# Mutating a nanobody against TraE

The target was the plasmid conjugative transfer protein TraE from Gammaproteobacteria: MVVSGACAQSRPGVRGMRESRYRSLLAETLWRRNLWMAVALAMAVSNMGLAYWVINTDVREKTIVIPPVFEKTFWVHGDEVSPEYLEQMAVFFASLALTYNPDNIDHQVGLFLRYADSKSYGALAAKLQGDAQKIKRNRLSSVFYPQEIRLKGQQAALTGQLTTLVGNKQTEQRQARFLIRFVYRDGRLFVSKFTEVQDSANPFATDGDTAEPES

The starting nanobody, numbered sequentially like the target, was: AVQLQASGGGFVQPGGSLRLSCAASGFTFSSYLMGWFRQAPGKEREFVSAISLAGLLPYYADSVKGRFTISRDNSKNTVYLQMNSLRAEDTATYYCARAKYYDSAGYYKPERYGVWGQGTQVTVSS

The two are predicted to dock like this:
Amino acid sequence: MVVSGACAQSRPGVRGMRESRYRSLLAETLWRRNLWMAVALAMAVSNMGLAYWVINTDVREKTIVIPPVFEKTFWVHGDEVSPEYLEQMAVFFASLALTYNPDNIDHQVGLFLRYADSKSYGALAAKLQGDAQKIKRNRLSSVFYPQEIRLKGQQAALTGQLTTLVGNKQTEQRQARFLIRFVYRDGRLFVSKFTEVQDSANPFATDGDTAEPES
Amino acid sequence: AVQLQASGGGFVQPGGSLRLSCAASGFTFSSYLMGWFRQAPGKEREFVSAISLAGLLPYYADSVKGRFTISRDNSKNTVYLQMNSLRAEDTATYYCARAKYYDSAGYYKPERYGVWGQGTQVTVSS
């Protein structure tokens, strides 16, 4: 019966090492599963955070329109834009809205509406597109020659000669005055109002704004 | 200090040409309508020309339309008056001025202008 010395001395260490190895393997497996679960949870939380960020971000496709200007620099302070830039933009918008023929009016209206303020877009579009249909139907053309500008806050009033033609024949030539109201928002200048006004002395009074006389 | 420095005046024969310059300093030049006035001895100061903030709307007295051209360079803070087909009645001291307000209303009235240059003499004589 010869099982004695070699079996007894190595068995406690081997058994202890085997249990330790099994518990180490189980702990390593559970730890690796928990690690991957934690990674997956972190990725899920990050994805949900990114989804909330995307949903709560007001992402709009912004069209940056570079206006035709004689000076490429202007300043902005809060919600105000420099007056010389307002002059440039007012003359530009007047050319789009008031200088046209039946062949280009849809293009002119399309360009103008790209600057329409979002709150005013529906009303401006309905008016300008309706006017464009009348222009095309009646073969109307128009040219506006600006002669005077008045600036008050973020508004411009242009006075000038409006020449109207039917076909190629001039039918009317008159002095006309137009009010343009601007809104500066999100790094862009928008048009909130464009209308003809009758009072050249106080063109801004139409919306309850009264200019005081200069002494 | 706000300053307007007019230059370019001189003696010229009838039918000749001169170009006046007005260099501005001490203010945001591009925010102001600029004007030219003239005053002959013993006469009231008379409007000659004005130009809007961005230079898009020039204004002229009837007596100088077609002969004079106003311009401005906002990068150089300078307004110009090109005077062609000069006549003896154009003889005067020419003053550049800065308007008080943004708008062009009353651009022909001297009281609408708050800052004046010292002027430059233009003499048209044979």
């Amino acid at each position: 019966m010869v099982v004695s010395g070699a079996c007894a001395q190595s068995r406690p260490g081997v058994r202890g090492m085997r249990e330790s190895r099994y518990r180490s393997l189980l702990a390593e497996t559970l730890w690796r599963r928990n690690l991957w679960m934690a990674v997956a949870l972190a990725m899920a939380v990050s994805n949900m955070g990114l989804a909330y960020w995307v949903i709560n971000t007001d992402v709009r496709e912004k069209t940056i329109v570079i206006p035709p200007v004689f000076e490429k620099t202007f300043w902005v302070h809060g919600d105000e834009v420099s007056p010389e830039y307002l002059e440039q933009m007012a003359v530009f918008f007047a050319s789009l809205a008031l200088t046209y023929n039946p062949d280009n009016i849809d293009h002119q209206v399309g360009l103008f509406l790209r600057y329409a303020d979002s709150k005013s877009y529906g009303a401006l579009a309905a008016k300008l597109q309706g006017d464009a249909q009348k222009i095309k139907r009646n073969r109307l053309s128009s040219v506006f020659y600006p002669q005077e500008i008045r600036l008050k806050g973020q508004q411009a009033a242009l006075t000038g000669q409006l020449t109207t033609l039917v076909g190629n024949k001039q039918t009317e030539q008159r002095q006309a005055r137009f009010l343009i109201r601007f809104v500066y928002r999100d790094g862009r200048l928008f048009v909130s109002k464009f209308t003809e006004v009758q009072d050249s002395a106080n063109p801004f009074a139409t919306d309850g704004d009264t200019a005081e006389p200069e002494s | 200090a706000v300053q307007l420095q007019a230059s370019g005046g001189g003696f010229v024969q009838p039918g000749g040409s001169l170009r006046l310059s007005c260099a501005a300093s001490g203010f945001t030049f591009s925010s102001y309508l600029m004007g030219w006035f003239r005053q002959a001895p013993g006469k009231e100061r008379e409007f000659v020309s004005a130009i809007s903030l961005a230079g898009l709307l020039p204004y002229y007295a009837d007596s100088v339309k077609g002969r004079f051209t106003i311009s401005r360079d906002n990068s150089k803070n300078t307004v110009y008056l090109q005077m062609n087909s000069l006549r003896a009645e154009d003889t005067a001291t020419y003053y550049c001025a800065r308007a008080k307000y943004y708008d062009s209303a009353g651009y022909y009235k001297p009281e609408r202008y708050g800052v004046w240059g010292q002027g430059t003499q233009v003499t048209v004589s044979s």

All structures and effects on binding were computed rather than measured.

## Ser30→Gly + Ala105→Arg

Ser30, in the binder's CDR1, lay against target Glu84 and hydrogen-bonded to it, while Ala105 in CDR3 rested on target Arg150. Scoring this pair of mutations suggested better binding, and the candidate became the baseline.

Gly30 only grazed Glu84, but binder Ala54 gained contact with it. Arg105 stayed against Arg150, bringing like charges together. These contacts did not readily explain the gain, and neither mutation could be credited alone.

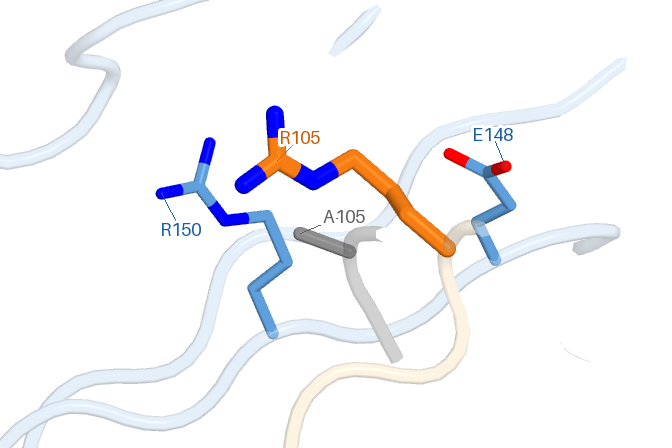
Ala105→Arg beside target Glu148 and Arg150, with the old side chain gray, the new one orange and target residues blue. Each close-up shows one of several predicted models, with close polar atoms joined by dashes; the text follows the consensus of the predictions, so the two can differ.

## Tyr59→Val + Asp103→Thr

Tyr59 in CDR2 hydrogen-bonded to the backbone of target Gln147, and Asp103 in CDR3 formed a salt bridge with target Arg150. The predicted effect of replacing both was much weaker binding, so the baseline stood.

Val59 scarcely reached Gln147, and Thr103 only brushed target Ile149 and Arg150. Valine lacks tyrosine's length and hydroxyl, and threonine has no charge to pair with arginine. Either loss could have been responsible.

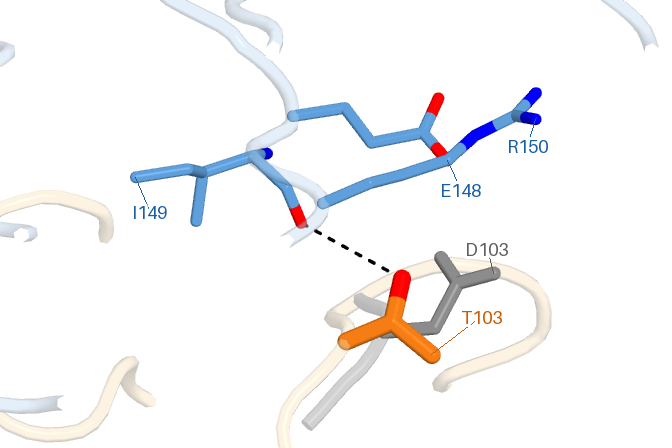
Asp103→Thr near target Glu148, Ile149 and Arg150.

## Leu53→Asn + Arg105→Gln

Leu53 in CDR2 lay on Pro83 and Glu84 of a target helix, with its backbone hydrogen-bonded to target Glu87. Binder Arg105 leaned on target Arg150. When introduced together, the two amides greatly impaired predicted binding and were dropped.

The candidate could not be placed reliably on TraE, so its contacts were unknown. A polar asparagine may have been a poor substitute for leucine against the nonpolar proline ring, though removing the arginine could also have mattered.

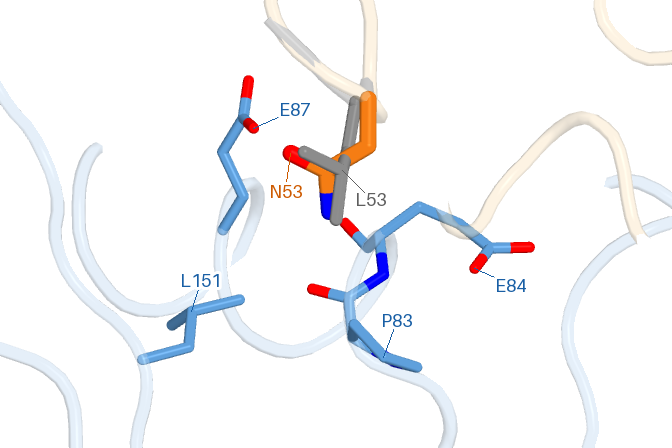
Leu53→Asn overlaid on the baseline pose, with target Pro83, Glu84, Glu87 and Leu151.

## Ser104→Leu

Ser104 in CDR3 hydrogen-bonded to the backbone of Ile149, in a target strand, through both its own backbone and its hydroxyl. With leucine there, the nanobody was predicted to bind far more weakly than the baseline, which was retained.

No dependable model of the complex emerged. Leucine has no hydroxyl to offer the strand, and its bulk probably fitted badly where the two backbones ran so close.

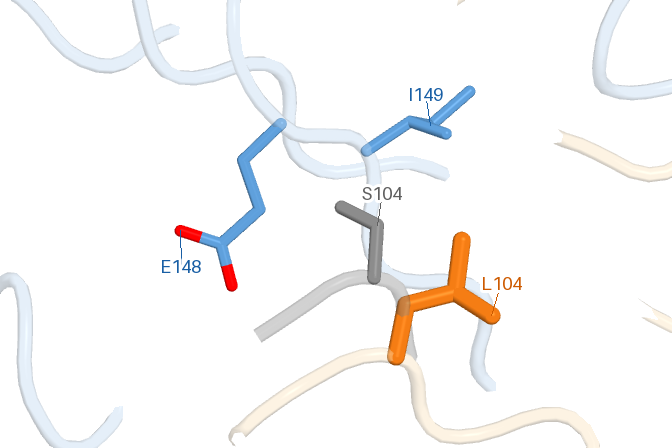
Ser104→Leu next to target Glu148 and Ile149.

## Ser104→Thr + Gly106→Phe

Binder Ser104 held the backbone of target Ile149, whereas nearby Gly106 had no lasting contact with TraE. Once both mutations were made, the modelled interaction was strengthened, and this candidate became the baseline.

Thr104 preserved serine's hydrogen bonds, as a small side chain with a hydroxyl can. Phe106 settled against Glu214 in a target loop, and binder Arg105 gained contact with target Glu148. The added aromatic surface was a plausible source of the gain, although neither mutation was tested alone.

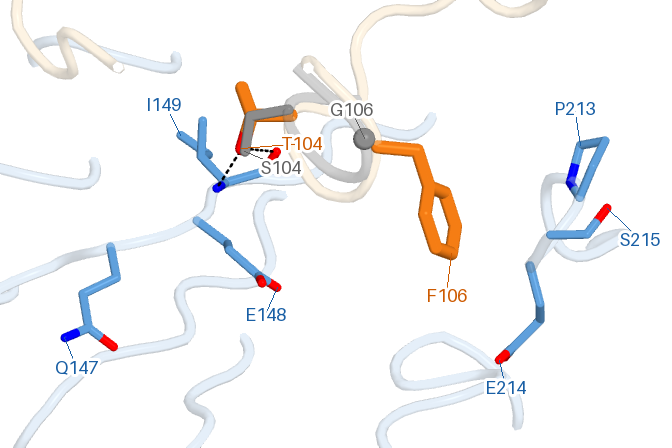
Ser104→Thr + Gly106→Phe with target Gln147 to Ile149 and Pro213 to Ser215.

## Tyr102→Val + Thr104→Val

Tyr102 in CDR3 spanned target Pro83 and Leu151 and paired backbone to backbone with the latter. Binder Thr104 hydrogen-bonded to target Ile149. Scoring the two valines suggested much poorer binding, and neither was kept.

Val102 still touched Leu151 but lost Pro83 and the backbone bond. Val104 only skimmed target Glu148 and Ile149. Valine resembles threonine with a methyl in place of the hydroxyl, so the result fitted a need for that hydroxyl, though losing the tyrosine ring may have cost as much.

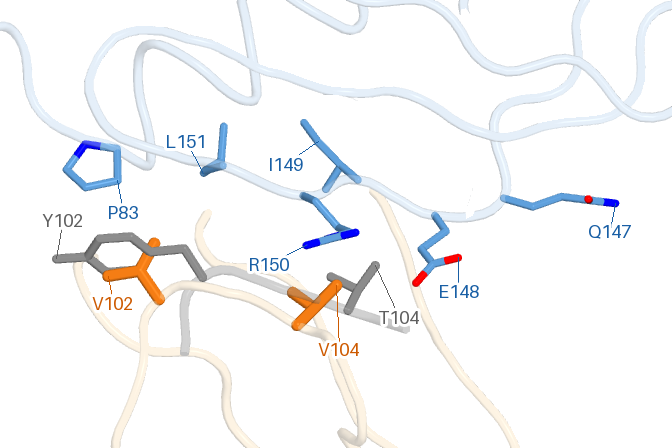
Tyr102→Val + Thr104→Val with target Pro83 and Gln147 to Leu151.

## Ala54→Asn + Arg105→His

Ala54 in CDR2 nestled among Glu84, Glu87 and Gln88 of the target helix. In this baseline, binder Arg105 touched target Glu148 and Arg150, hydrogen-bonded to the backbone of Pro213 and formed a salt bridge with Glu214. The expected effect of these mutations was far weaker binding, leaving the baseline unchanged.

The binding geometry was uncertain. Asparagine may have crowded the helix, while histidine, shorter than arginine and mostly neutral, would be unlikely to preserve the salt bridge.

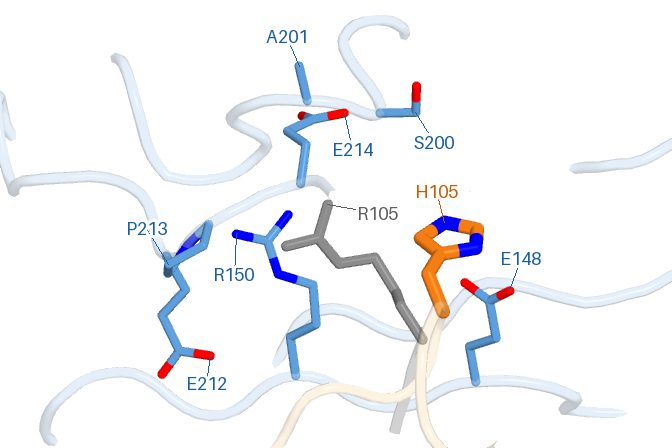
Arg105→His overlaid on the baseline pose, near target Glu148, Arg150, Pro213 and Glu214.

## Ala54→Ser + Arg105→Asn

Binder Ala54 sat against the helix with its backbone bonded to target Glu87, and binder Arg105 reached from the target strand to Glu214. Introducing serine and asparagine severely impaired computed binding, and both were discarded.

There was no trustworthy pose to inspect. Serine adds only a hydroxyl, but even that can be costly in a snug site. The lost reach and charge at position 105 offered an equally reasonable explanation.

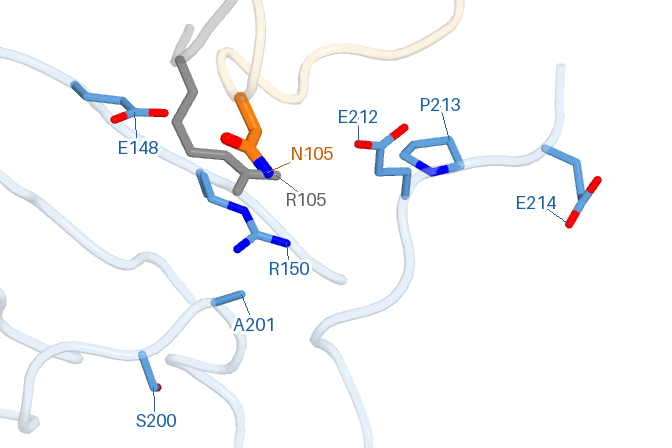
Arg105→Asn near target Glu148, Arg150, Pro213 and Glu214.

## Ser31→Val + Ala54→Thr

Ser31 in CDR1 touched target Pro83, and binder Ala54 lay further along the same helix. The candidate carrying both mutations was predicted to bind much more weakly than the baseline and was set aside.

Its position on TraE was unresolved. Both new side chains branch close to the backbone and may have held the loops away from the helix. This fitted a preference for alanine at position 54, although that position had never been changed alone.

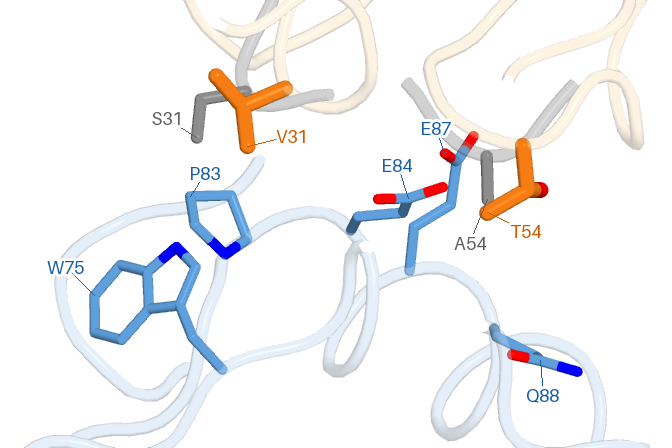
Ser31→Val + Ala54→Thr with target Trp75, Pro83, Glu84, Glu87 and Gln88.

## Arg105→Asn

This candidate changed only binder Arg105, which contacted target Glu148, Arg150, Pro213 and Glu214. Once asparagine was in place, the predicted interaction was badly undermined, so arginine stayed.

Asn105 made only glancing contact with Glu148 and Arg150 and no longer bonded to the loop. Binder Asp103 lost its like-charge approach to target Glu212, but this did not compensate. Arginine's reach and salt bridge apparently outweighed any repulsion from Arg150. This mutation could therefore have accounted for the Ala54→Ser + Arg105→Asn result by itself.

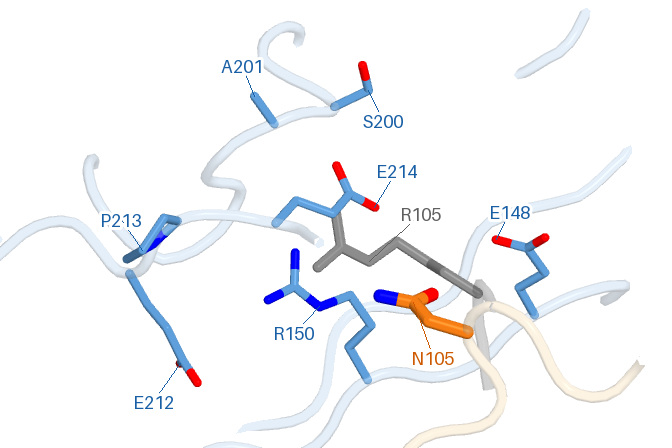
Arg105→Asn with target Glu148, Arg150 and Glu212 to Glu214.

## Gly30→Lys + Ser52→Glu

Binder Gly30 hardly met target Glu84, while Ser52 in CDR2 hydrogen-bonded to target Glu87. Scoring the charged replacements suggested far poorer binding, and the baseline held.

No reliable arrangement of the complex was found. Glutamate at position 52 probably put a longer, negative side chain beside the negative Glu87, where serine had donated a hydrogen bond. The lysine's contribution could not be separated out.

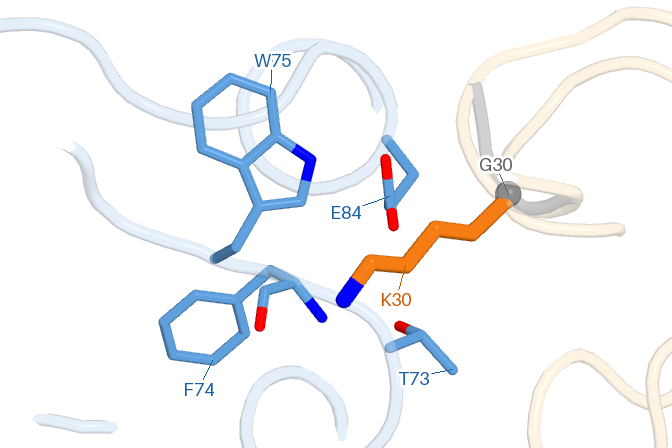
Gly30→Lys overlaid on the baseline pose, with target Thr73, Phe74, Trp75 and Glu84.

## Ser31→Gly

Binder Ser31 rested on Pro83 of the target helix. The predicted effect of removing its side chain was stronger binding, and Gly31 joined the baseline.

The backbone of Gly31 now hydrogen-bonded to target Glu84. Binder Leu53 traded contact with Glu84 for target Leu151, a better match for its hydrophobic side chain, and binder Asn74 lost contact with target Thr73. Glycine's small size and flexibility may have let CDR1 turn its backbone toward the glutamate.

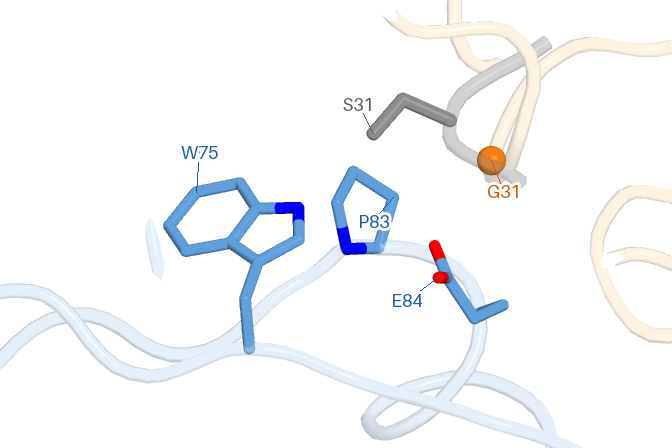
Ser31→Gly beside target Trp75, Pro83 and Glu84.

## Ser52→Glu + Tyr102→Trp

Binder Ser52 bonded to target Glu87, and binder Tyr102 bridged target Pro83 and Leu151. When introduced together, these mutations sharply impaired modelled binding and were not carried forward.

The pose was too uncertain to assign contacts. Repulsion between Glu52 and Glu87 was again a likely cause, so this candidate said little about whether tryptophan could fit at position 102.

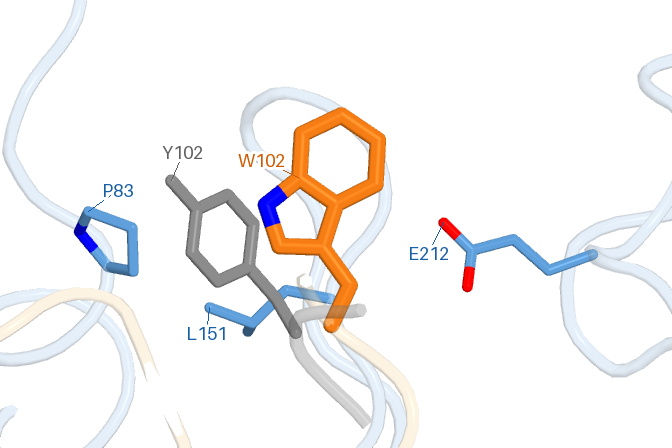
Tyr102→Trp overlaid on the baseline pose, with target Pro83, Leu151 and Glu212.

## Leu56→Phe + Arg105→Gly

Leu56 in CDR2 lay across target Glu87, Gln88 and Val91, with its backbone bonded to Glu87. Binder Arg105 still touched target Arg150 and paired with Glu214. On evaluation, this candidate was expected to bind far more weakly than the baseline, which remained in place.

It had no well-defined binding mode. Glycine could not supply the salt bridge, and the earlier Arg105→Asn result made that loss a strong suspect. The rigid phenylalanine ring may also have suited the helix less well than leucine.

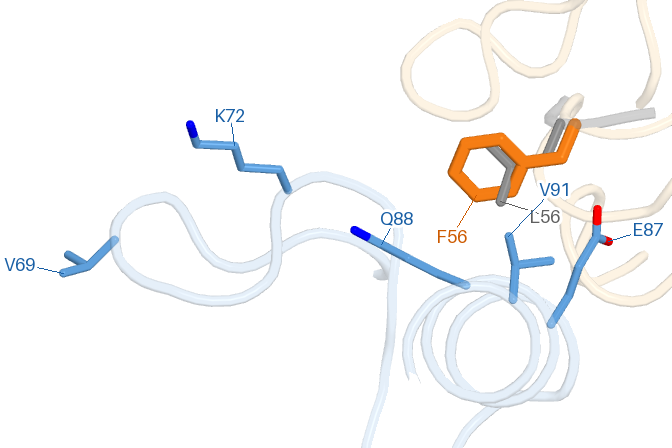
Leu56→Phe near target Glu87, Gln88 and Val91.

## Leu56→Tyr + Leu57→Tyr

Binder Leu56 faced the target helix, while its neighbor Leu57 covered Pro146, Glu148 and Ile149 of the target strand. Once both became tyrosine, the computed interaction was greatly weakened, and the leucines were retained.

The new contacts could not be established. Larger rings with polar tips may have overfilled the space between helix and strand, though either mutation might have done most of the harm.

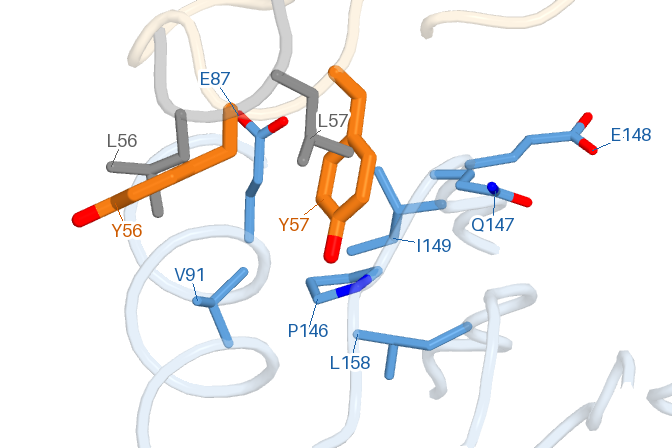
Leu56→Tyr + Leu57→Tyr with target Glu87, Val91, Pro146 to Ile149 and Leu158.

## Ser52→Tyr

Binder Ser52 offered its hydroxyl to target Glu87, which also bonded to the backbones of binder Leu53, Ala54 and Leu56. Scoring tyrosine here suggested much poorer binding, so serine was kept.

No convincing pose was obtained. Tyrosine also has a hydroxyl, but holds it much farther out on a bulky ring. Like glutamate, it was probably too large for a loop wrapped closely around Glu87.

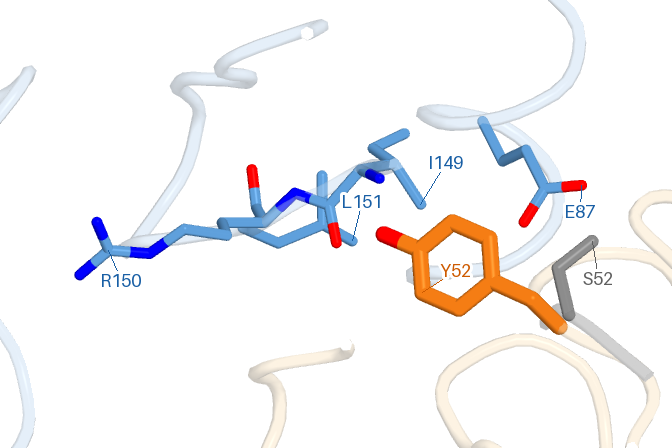
Ser52→Tyr overlaid on the baseline pose, with target Glu87, Ile149, Arg150 and Leu151.

## What the predictions favored

The best design carried Ser30→Gly + Ser31→Gly + Ser104→Thr + Ala105→Arg + Gly106→Phe. It had a confidently modelled interface and was predicted to bind far better than the starting nanobody.

Its sequence was: AVQLQASGGGFVQPGGSLRLSCAASGFTFGGYLMGWFRQAPGKEREFVSAISLAGLLPYYADSVKGRFTISRDNSKNTVYLQMNSLRAEDTATYYCARAKYYDTRFYYKPERYGVWGQGTQVTVSS

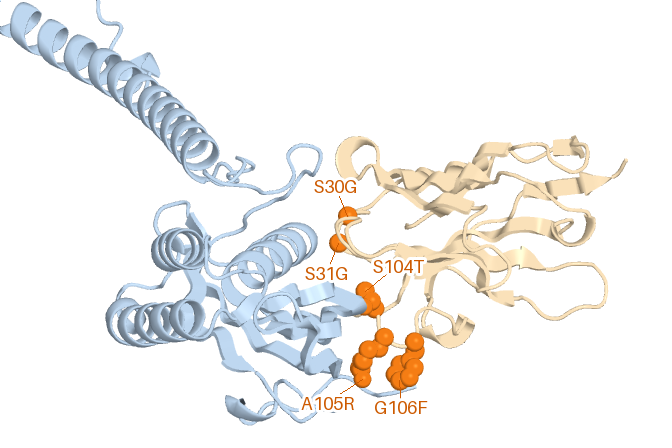
The whole final complex, with TraE pale blue, the nanobody pale orange and side chains that differ from the start as orange spheres.

At the target helix, the predictions favored small binder residues and backbone hydrogen bonds to the glutamates: Gly31 for target Glu84, and Ser52 and Ala54 around target Glu87. Leucines at binder positions 53, 56 and 57 covered the nearby nonpolar surface.

Along the target strand, they favored a small hydroxyl-bearing residue at binder position 104 to engage the backbone of target Ile149. Binder Tyr59, Tyr102 and Asp103 partnered target Gln147, Leu151 and Arg150 respectively, although each was changed only in a pair. At the target loop around Glu214, they favored the long, positive Arg105 on the binder, with Phe106 adding aromatic contact.

The predictions argued most directly against tyrosine at binder position 52, leucine at 104 and asparagine at 105, each tested alone. Paired mutations also cautioned against an acid beside target Glu87, larger residues at binder positions 54, 56 and 57, and giving up the polar bonds to the strand.